Swapping residues on a nanobody against an LEA-2 domain protein, round by round

The target is the late embryogenesis abundant protein LEA-2 subgroup domain-containing protein from Parvicella tangerina.

Target sequence: MKTGVKIGTAVAGTGFSLGLFGLWFSNQIDYQPISIQVHTISATAINFKVVFSVENPTQFNVKVSKQFYEIFIAGHLVSKASAEQSFRVMKRGTSTLLVDLQIKFDDIKEKIPAFNGVDMMLLNDLQVTVSGKLSAKIGVLPVFPIPIRSYFTIGDLL

Starting nanobody (the binder): QVQLVESGGGLVQAGGSLRLSCVVSGSVSSFAPIGWYRQAPGKQRELVAAIVVEDLTSYVDSVKGRFTISKDNAKKTVYLQMNSLKPEDTADYFCNLYRGRGGILNVWGQGTQVTVSS

Predicted structure:
């Protein structure tokens, strides 16, 4: 249930209200993966972008300062990435976030246990999960990390 | 439409070598997985080697160190170099290109026979 909670009047008052507000705020932010843009595919790696729409239905402007991403293929962690590029999601507004990511073919072979030729023939069907956490603030007040996720297949990249 | 044509099979003495070729025609990603399979009489078809890119290949244990899969994207050809051949390598060899989801494509070649005499 959305509330009209005004952060400016509550911030000074109680030890639990800042934590609860930060969690409430992070839960209000909505996102949707809207496209995947393949930049390059080489003999060693796939470089691509995941494009998210990030919606802020709240009355507070938020600034994302750091982004952390994990890439899972067939449920196994194969890559990590981070970005310090900041962006803002204005109150009652929507912003587009482009996330630059890389999957190395060596990481697929090394990080997926018992990866064999049958798995290679089914490569296009392998599920990819991009799991991200956005470090964000309202003014100087940090909120709980905002999660974002995208699901697709290796075939969507090739 | 995508077609695969194998060639290079034949009769060879144990310890000898052959190179199989799989020519891909039609419009398909150069990163689509391609595999060589073999089928001996009375047995099920088994995957022998697979390739996506130069750095991503796989082999069944019985051929590791003896067979090498490679590709030439300019010629749209996947090769299987078979060295130190043994009679148990005797089989009909097929290449396969698989692309599931959204662009369902499961294409087999006609096969090329390899016979290794002792």
């Amino acid at each position: 249930m959305k509330t009209g909670v005004k952060i400016g009047t509550a911030v000074a008052g109680t030890g639990f209200s800042l934590g609860l507000f930060g969690l409430w705020f992070s839960n209000q932010i909505d996102y949707q993966p809207i496209s995947i843009q393949v930049h390059t595919i080489s003999a060693t790696a796939i470089n691509f972008k995941v494009v998210f729409s990030v919606e802020n239905p709240t009355q507070f402007n938020v600034k994302v300062s750091k982004q952390f991403y994990e890439i899972f293929i067939a449920g196994h962690l194969v890559s990590k990435a981070s970005a310090e590029q900041s962006f803002r999601v204005m109150k009652r507004g929507t912003s587009t976030l482009l996330v630059d990511l890389q999957i190395k073919f060596d990481d697929i072979k090394e990080k997926i246990p018992a990866f064999n030729g049958v798995d290679m023939m089914l490569l296009n069907d392998l599920q990819v999960t991009v799991s991200g956490k956005l470090s964000a603030k309202i003014g100087v007040l940090p909120v709980f990390p905002i999660p974002i996720r995208s699901y697709f297949t290796i075939g969507d990249l090739l | 439409q995508v077609q695969l044509v194998e060639s290079g099979g034949g009769l060879v003495q144990a310890g000898g070598s052959l190179r199989l070729s799989c020519v891909v025609s039609g419009s398909v990603s150069s990163f689509a997985p391609i595999g060589w399979y073999r089928q001996a009489p009375g047995k099920q078809r088994e995957l022998v080697a697979a390739i996506v890119v130069e750095d991503l290949t796989s082999y069944v244990d019985s051929v590791k160190g003896r067979f090498t899969i490679s590709k030439d994207n300019a010629k749209k050809t996947v090769y299987l170099q078979m060295n130190s051949l043994k009679p148990e390598d005797t089989a009909d060899y097929f290449c396969n290109l698989y692309r599931g989801r959204g662009g369902i494509l499961n294409v087999w070649g006609q096969g090329t026979q390899v016979t290794v005499s002792s």

All the structures and binding effects described here were computed; none of them was measured in a lab.

1. The first round put V52F, V53S and S58E into CDR2 of the starting design. The predicted outcome: together they strongly destabilized the complex with the target, so the starting design stayed the best design so far. Before the swaps, V52 packed against the target's M120 and L123, V53 against its A43 and F105, and S58 hydrogen-bonded to the backbone of its G117 while touching M120. The model could not place the triple variant reliably, so its new contacts can't be read. One plausible factor is the bulk of phenylalanine at 52, where the smaller valine was already packed against the target.

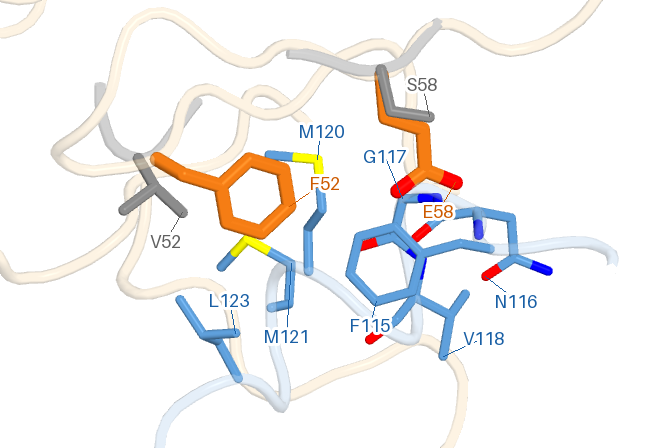
Close-up of V52F and S58E laid onto the earlier design's pose, with the old side chains in gray, the new ones in orange and target residues F115, N116, G117, V118, M120, M121 and L123 in blue. Throughout, dashed lines are the polar contacts of just the one model drawn; the text goes by what most predictions agree on, which may be fewer bonds.

2. Next came I34F in CDR1, V53I in CDR2 and G100R in CDR3, again on the starting design. This trio was predicted to compromise affinity for the target, by a clear margin, and was not kept. I34 had only grazed the target's M121, and G100 only its D125, while V53 was well packed on A43 and F105. With no trustworthy pose for the variant, the contacts don't say which swap did the harm.

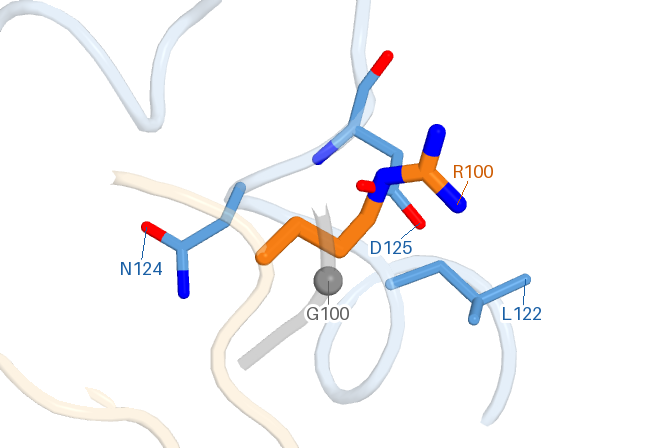
Close-up of G100R laid onto the earlier design's pose, with target residues L122, N124 and D125.

3. Round three combined F31G in CDR1 with L56F and S58V in CDR2. With these swaps, the binder's predicted hold on the target loosened badly, and the starting design remained the one to beat. F31 had packed on the target's I41, S42 and L158, L56 on its F105, K109 and M120, and S58 had its hydrogen bond to the G117 backbone. The variant's pose was not dependable. A fair inference is that two losses mattered: glycine has no side chain to cover I41, and valine's side chain cannot hydrogen-bond as serine's did.

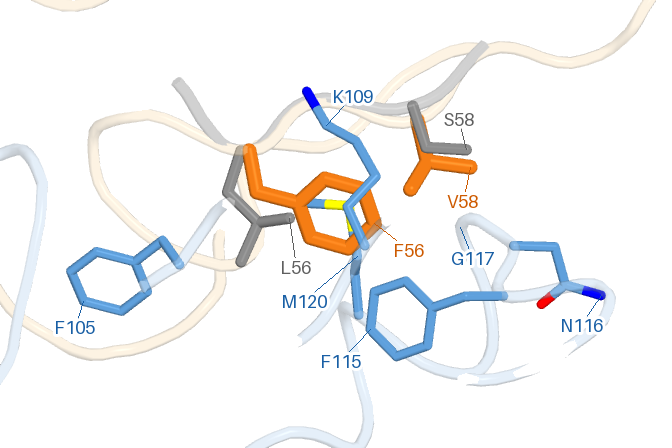
Close-up of L56F and S58V laid onto the earlier design's pose, with target residues F105, K109, F115, N116, G117 and M120.

4. L56F came back, this time with Y98K and R99Q in CDR3. On this prediction, the three together would make binding clearly stronger, and they became the best design so far. F56 kept L56's contacts with the target's F105, K109 and M120 and added F115 and L123. K98 still packed on M121 and L122 but gave up Y98's contacts with D125, although the backbone of the binder's G102 now hydrogen-bonded to D125. Residue 99 was marginal before and after. The wider aromatic surface at 56 probably helped, but the round doesn't isolate it.

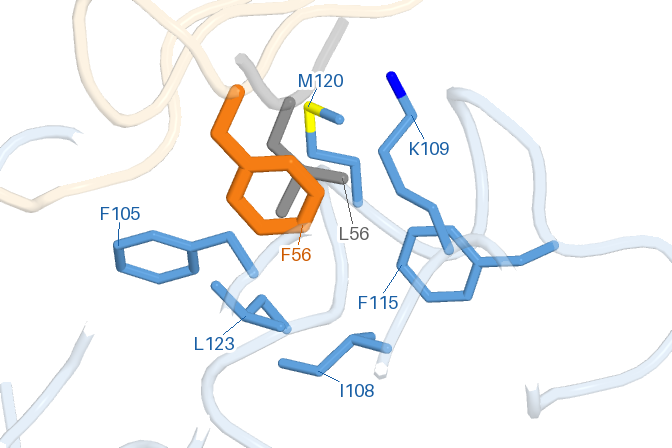
Close-up of L56F, with target residues F105, I108, K109, F115, M120 and L123.

5. On that new design, the next swaps were I34F in CDR1 with G100K and I104T in CDR3. The predicted outcome: they left the stability of the complex about the same, so none was carried forward. F34 grazed the target's M121 just as I34 had, K100 only brushed N124, and residue 104 had no steady contact either way. Elsewhere, F56 exchanged L123 for I108, and the binder's R101 lost a salt bridge with the target's D156. With so little new contact from the swapped residues, a flat result is unsurprising.

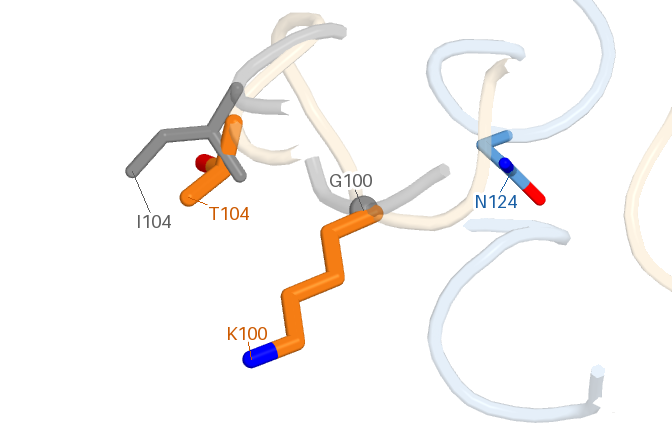
Close-up of G100K and I104T, with target residue N124.

6. G100K and I104T were tried again, now with S58D in CDR2 in place of I34F. The trio was predicted to boost affinity for the target clearly, and all three swaps were kept. D58 packed on the target's N116 and G117 and held the hydrogen bond to the G117 backbone. This time K100 reached further, packing on N124 and G155, hydrogen-bonding to T153 and forming a salt bridge with D156. R101 lost its own bridge to D156, and V52 lost M120 and L123. The likeliest reason for the gain is the lysine's positive charge meeting the aspartate, though S58D may share the credit.

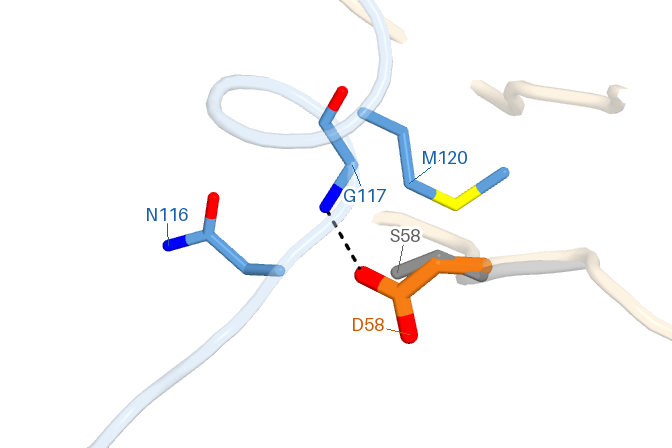
Close-up of S58D, with target residues N116, G117 and M120.

7. Three neighbors in CDR1 changed next: F31D, A32Y and I34F. With them, the binder's predicted hold on the target loosened by a large margin, and the best design so far was unchanged. F31 had been packing on the target's I41 and L158, A32 had no steady contact, and I34 barely met M121. The model gave no reliable pose for the variant. Putting a negative charge where F31 had covered hydrophobic side chains is a reasonable suspect, but the three swaps can't be separated.

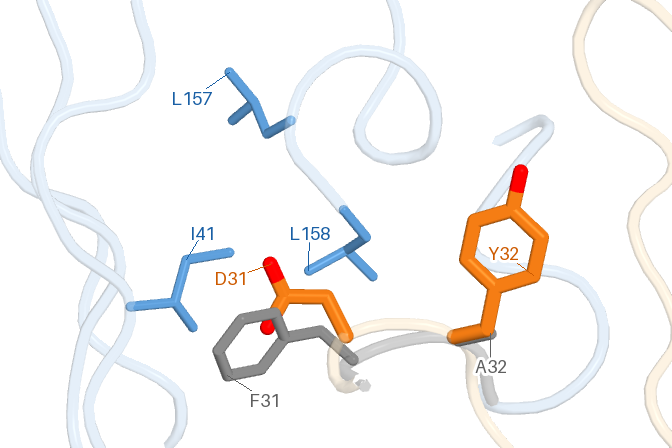
Close-up of F31D and A32Y laid onto the earlier design's pose, with target residues I41, L157 and L158.

8. Round eight spread its swaps over all three loops: S29A in CDR1, I51M in CDR2 and N96W in CDR3. On this prediction, they would make binding much weaker, and they were dropped. S29 had hydrogen-bonded to the backbone of the target's L158, while I51 and N96 lightly touched M120 and M121. Again the variant's pose was too uncertain to read. Alanine's side chain cannot make the serine's hydrogen bond, which may explain part of the loss.

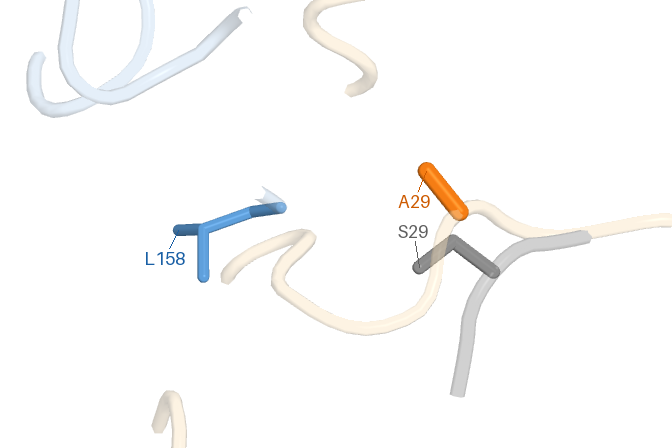
Close-up of S29A laid onto the earlier design's pose, with target residue L158.

9. Two CDR2 swaps followed, D55L and D58P. The predicted outcome: they strongly destabilized the complex with the target, and the best design so far stood. L55 packed on the target's A43 just as D55 had. P58, however, touched only V118, losing N116, G117 and the hydrogen bond to the G117 backbone. Nearby, L47 and A50 let go of G117, and the backbone of T57 lost its hydrogen bond to K109. Proline's side chain has nothing to hydrogen-bond with, so position 58 is the likelier source of the trouble.

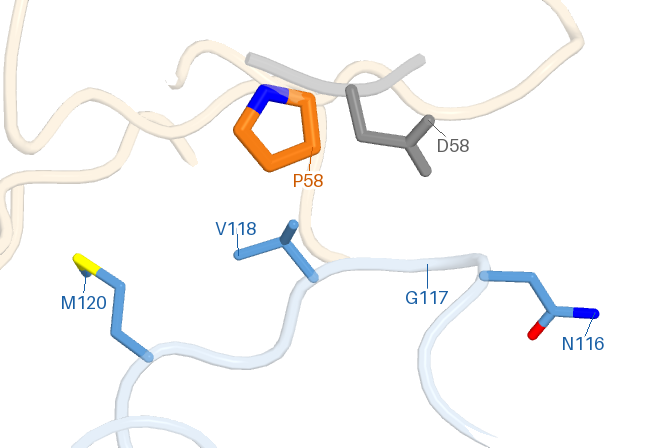
Close-up of D58P, with target residues N116, G117, V118 and M120.

10. The tenth round returned to CDR1 with F31N and I34R. The pair was predicted to boost affinity for the target clearly, and became part of the best design so far. N31 kept its packing on the target's I41 but gave up L158, and R34 grazed M121 much as I34 had. The one gain was elsewhere, where K100 now packed on D156 as well as bridging to it. These contacts don't really account for the improvement, and the two swaps were never tested apart.

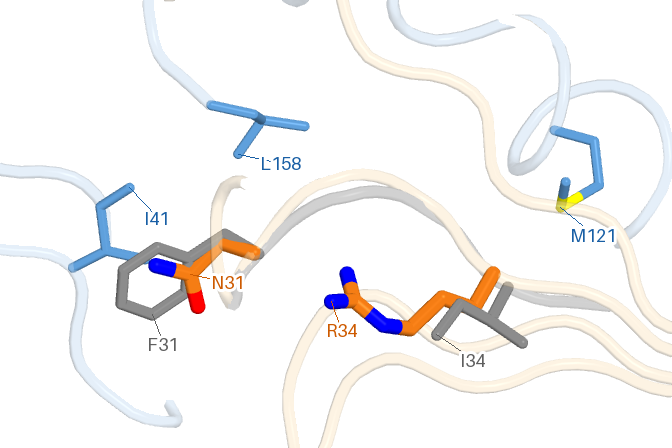
Close-up of F31N and I34R, with target residues I41, M121 and L158.

11. CDR3 was next, with K98D and Q99L. With these two swaps, the binder's predicted hold on the target loosened greatly, and neither was kept. K98 had packed on the target's M121 while its backbone hydrogen-bonded to N124; Q99 had only brushed N124. The variant had no dependable pose. K98D replaces a positive charge with a negative one not far from the target's acidic D125, which Y98 had touched in the starting design, so charge repulsion is one possible reason.

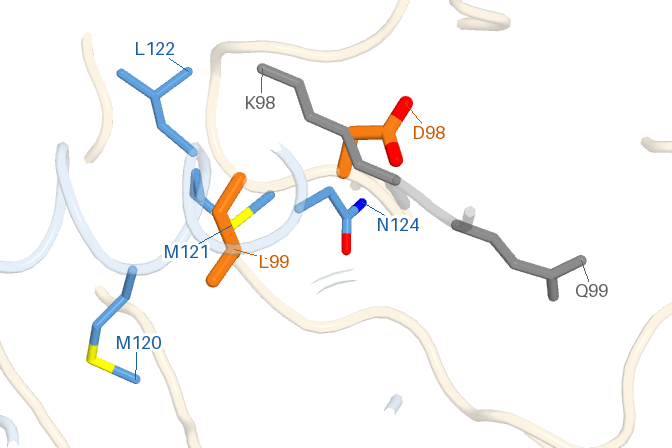
Close-up of K98D and Q99L laid onto the earlier design's pose, with target residues M120, M121, L122 and N124.

12. Round twelve joined S29Y in CDR1, A50K in CDR2 and K98Y in CDR3. On this prediction, the trio would make binding much weaker, so the design was left alone. Y29 lost the hydrogen bond to the L158 backbone. K50 gained one to the V118 backbone but stopped packing on the target's G117 and M121. Y98 kept K98's contacts and added M120. Meanwhile P33, L47 and F56 each lost a packing contact. A long, charged lysine probably suits this methionine-rich patch less than the small alanine did.

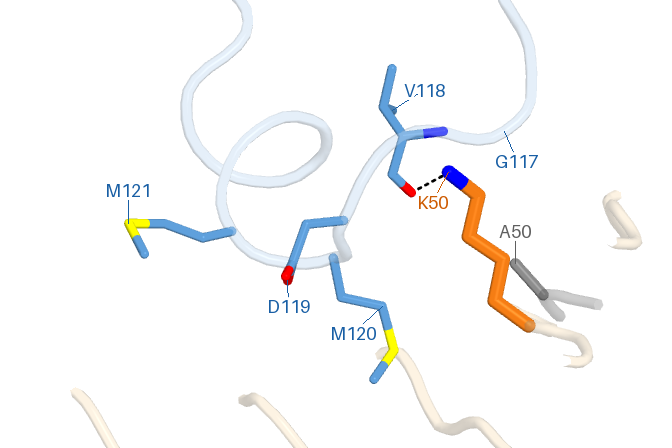
Close-up of A50K, with target residues G117, V118, D119, M120 and M121.

13. A32Y reappeared, alongside N96H and K100I in CDR3. The predicted outcome: the three strongly destabilized the complex with the target, and they were rejected. Y32 made only light contact with the target's N124 and L158, and H96 packed on M121 as N96 had. I100 kept N124 but lost G155, T153 and D156, including the hydrogen bond and the salt bridge. Isoleucine has no charge to pair with D156, which makes K100I the most likely culprit.

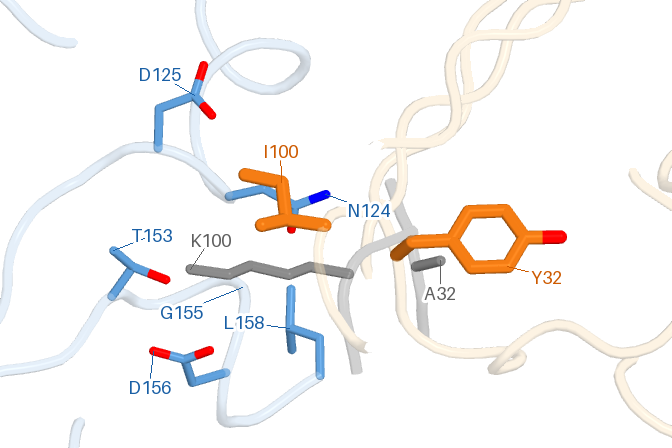
Close-up of K100I and A32Y, with target residues N124, D125, T153, G155, D156 and L158.

14. The next pair was S29D in CDR1 and D58W in CDR2. It was predicted to compromise affinity for the target, clearly though not drastically, and the best design so far held. D29 only brushed the target's L158, without S29's hydrogen bond to its backbone. W58 still packed on N116 and G117 but lost the hydrogen bond to the G117 backbone. The loss of those two polar contacts is a plausible reason, with the blame shared.

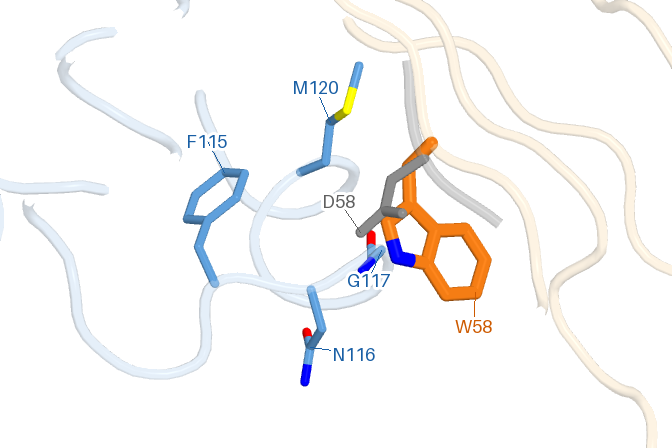
Close-up of D58W, with target residues F115, N116, G117 and M120.

15. Three conservative-looking swaps came next: V52I and D58S in CDR2, and K100R in CDR3. With them, the binder's predicted hold on the target loosened clearly, and none was adopted. I52 traded the target's F105 for L123. S58 packed only on M120, without the G117 hydrogen bond. R100 kept a hydrogen bond to T153 but paired with D125 instead of D156. Keeping the positive charge at 100 was evidently not enough to offset the other changes, though the round can't say which cost most.

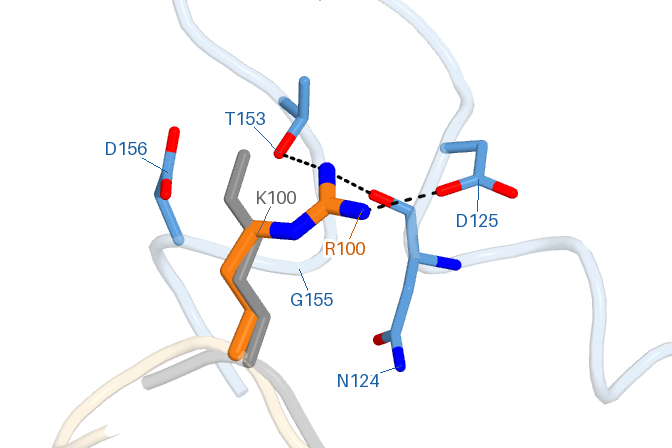
Close-up of K100R, with target residues N124, D125, T153, G155 and D156.

16. D58W was tried again, now with F56Y beside it in CDR2. On this prediction, the pair would make binding much weaker, and the design stayed as it was. F56 had packed on the target's F105, I108, K109, F115 and M120; Y56 kept only M120. W58 also packed only on M120, losing N116, G117 and the hydrogen bond. Tyrosine's polar hydroxyl may sit less well in this largely hydrophobic patch, but the tryptophan could equally have disturbed it.

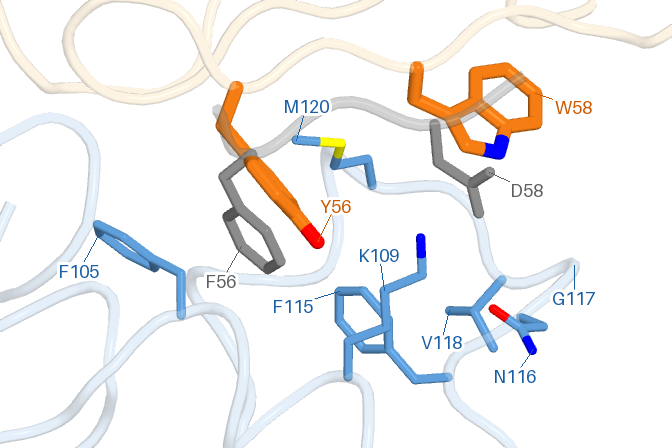
Close-up of F56Y and D58W, with target residues F105, K109, F115, N116, G117, V118 and M120.

17. V53T and F56V, both in CDR2, made up the following round. The predicted outcome: the complex with the target was about as stable as before, so the pair was not carried forward. T53 kept V53's packing on the target's A43 and F105 and added a hydrogen bond to the A43 backbone. V56, a smaller side chain, held F105 and M120 but lost I108, K109 and F115. The gain at 53 may have offset the loss at 56.

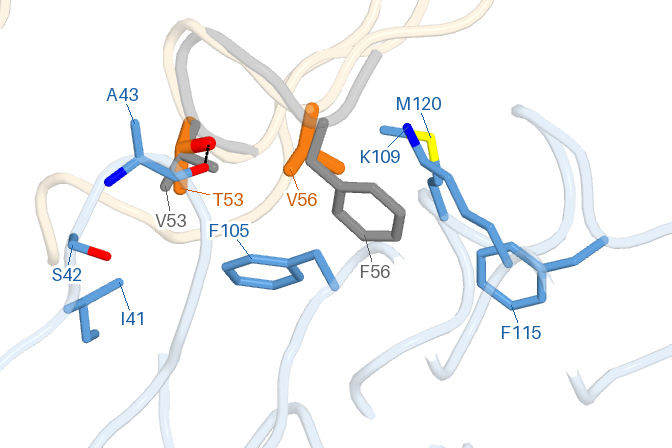
Close-up of F56V and V53T, with target residues I41, S42, A43, F105, K109, F115 and M120.

18. The last round combined V53I and F56M in CDR2 with R101L in CDR3. The trio was predicted to compromise affinity for the target severely, and it was discarded. I53 kept V53's contacts, and M56 lost only I108. L101, by contrast, had no steady contact, where R101 had packed on the target's V38, D156, L157 and L158 and hydrogen-bonded to G155 and L157. Leucine's side chain can't replace the arginine's polar contacts, so R101L is the likeliest cause.

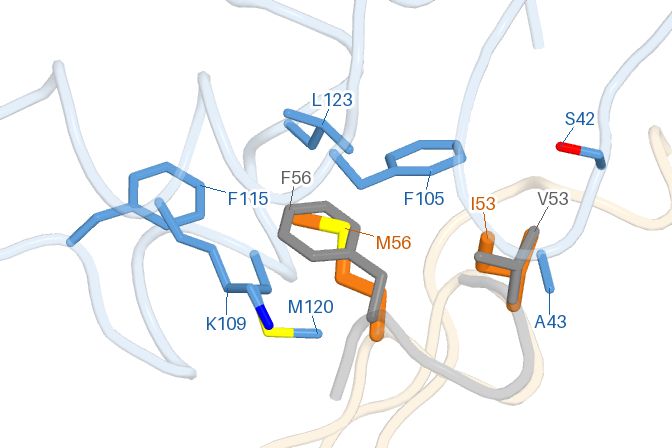
Close-up of F56M and V53I, with target residues S42, A43, F105, K109, F115, M120 and L123.

The overall best is therefore the design from round ten, which carries F31N, I34R, L56F, S58D, Y98K, R99Q, G100K and I104T. It was predicted to bind far more strongly than the starting nanobody.

Final nanobody: QVQLVESGGGLVQAGGSLRLSCVVSGSVSSNAPRGWYRQAPGKQRELVAAIVVEDFTDYVDSVKGRFTISKDNAKKTVYLQMNSLKPEDTADYFCNLKQKRGGTLNVWGQGTQVTVSS

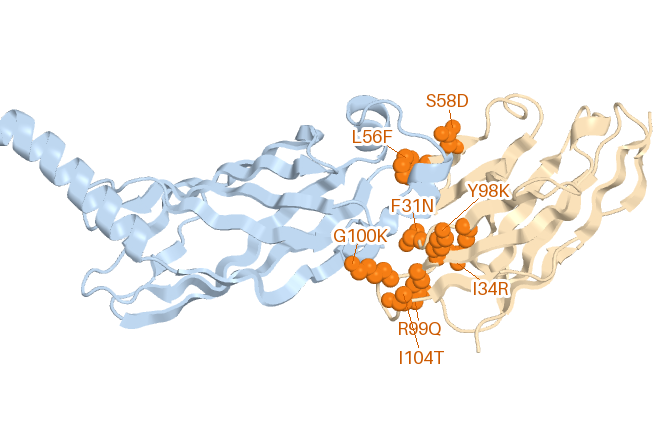
The whole final complex, with the target in pale blue, the binder in pale orange and the side chains that differ from the start as orange spheres.

So what does this target want from a binder? The predictions favor a hydrophobic center with polar contacts around it. In CDR2, position 56 wants a broad hydrophobic side chain against the target's F105, I108, F115 and M120. Phenylalanine is the best supported, and valine came out about even alongside V53T. Small residues suit 50 and 52, facing M120; lysine at 50, and phenylalanine or isoleucine at 52, appeared only in losing combinations. Position 53 tolerates valine or threonine against A43 and F105.

Position 58 favors a short side chain that can hydrogen-bond to the G117 backbone. Aspartate did this in the best design, while glutamate, valine, proline and tryptophan all featured in rounds that lost ground. In CDR1, keep S29 for its hydrogen bond to the L158 backbone, and prefer asparagine at 31 to glycine or aspartate, remembering that it was only tested with I34R.

In CDR3, the predictions favor lysine at 100, reaching T153 and D156, and R101 beside it, gripping the end of the target. Lysine also looks best at 98, where aspartate and tyrosine both sat in failed combinations. The things to avoid are a negative charge at 98, losing the positive charge at 100 or 101, and extra bulk at 52. Most swaps were tested in groups, so these are leanings to test one at a time, not settled rules.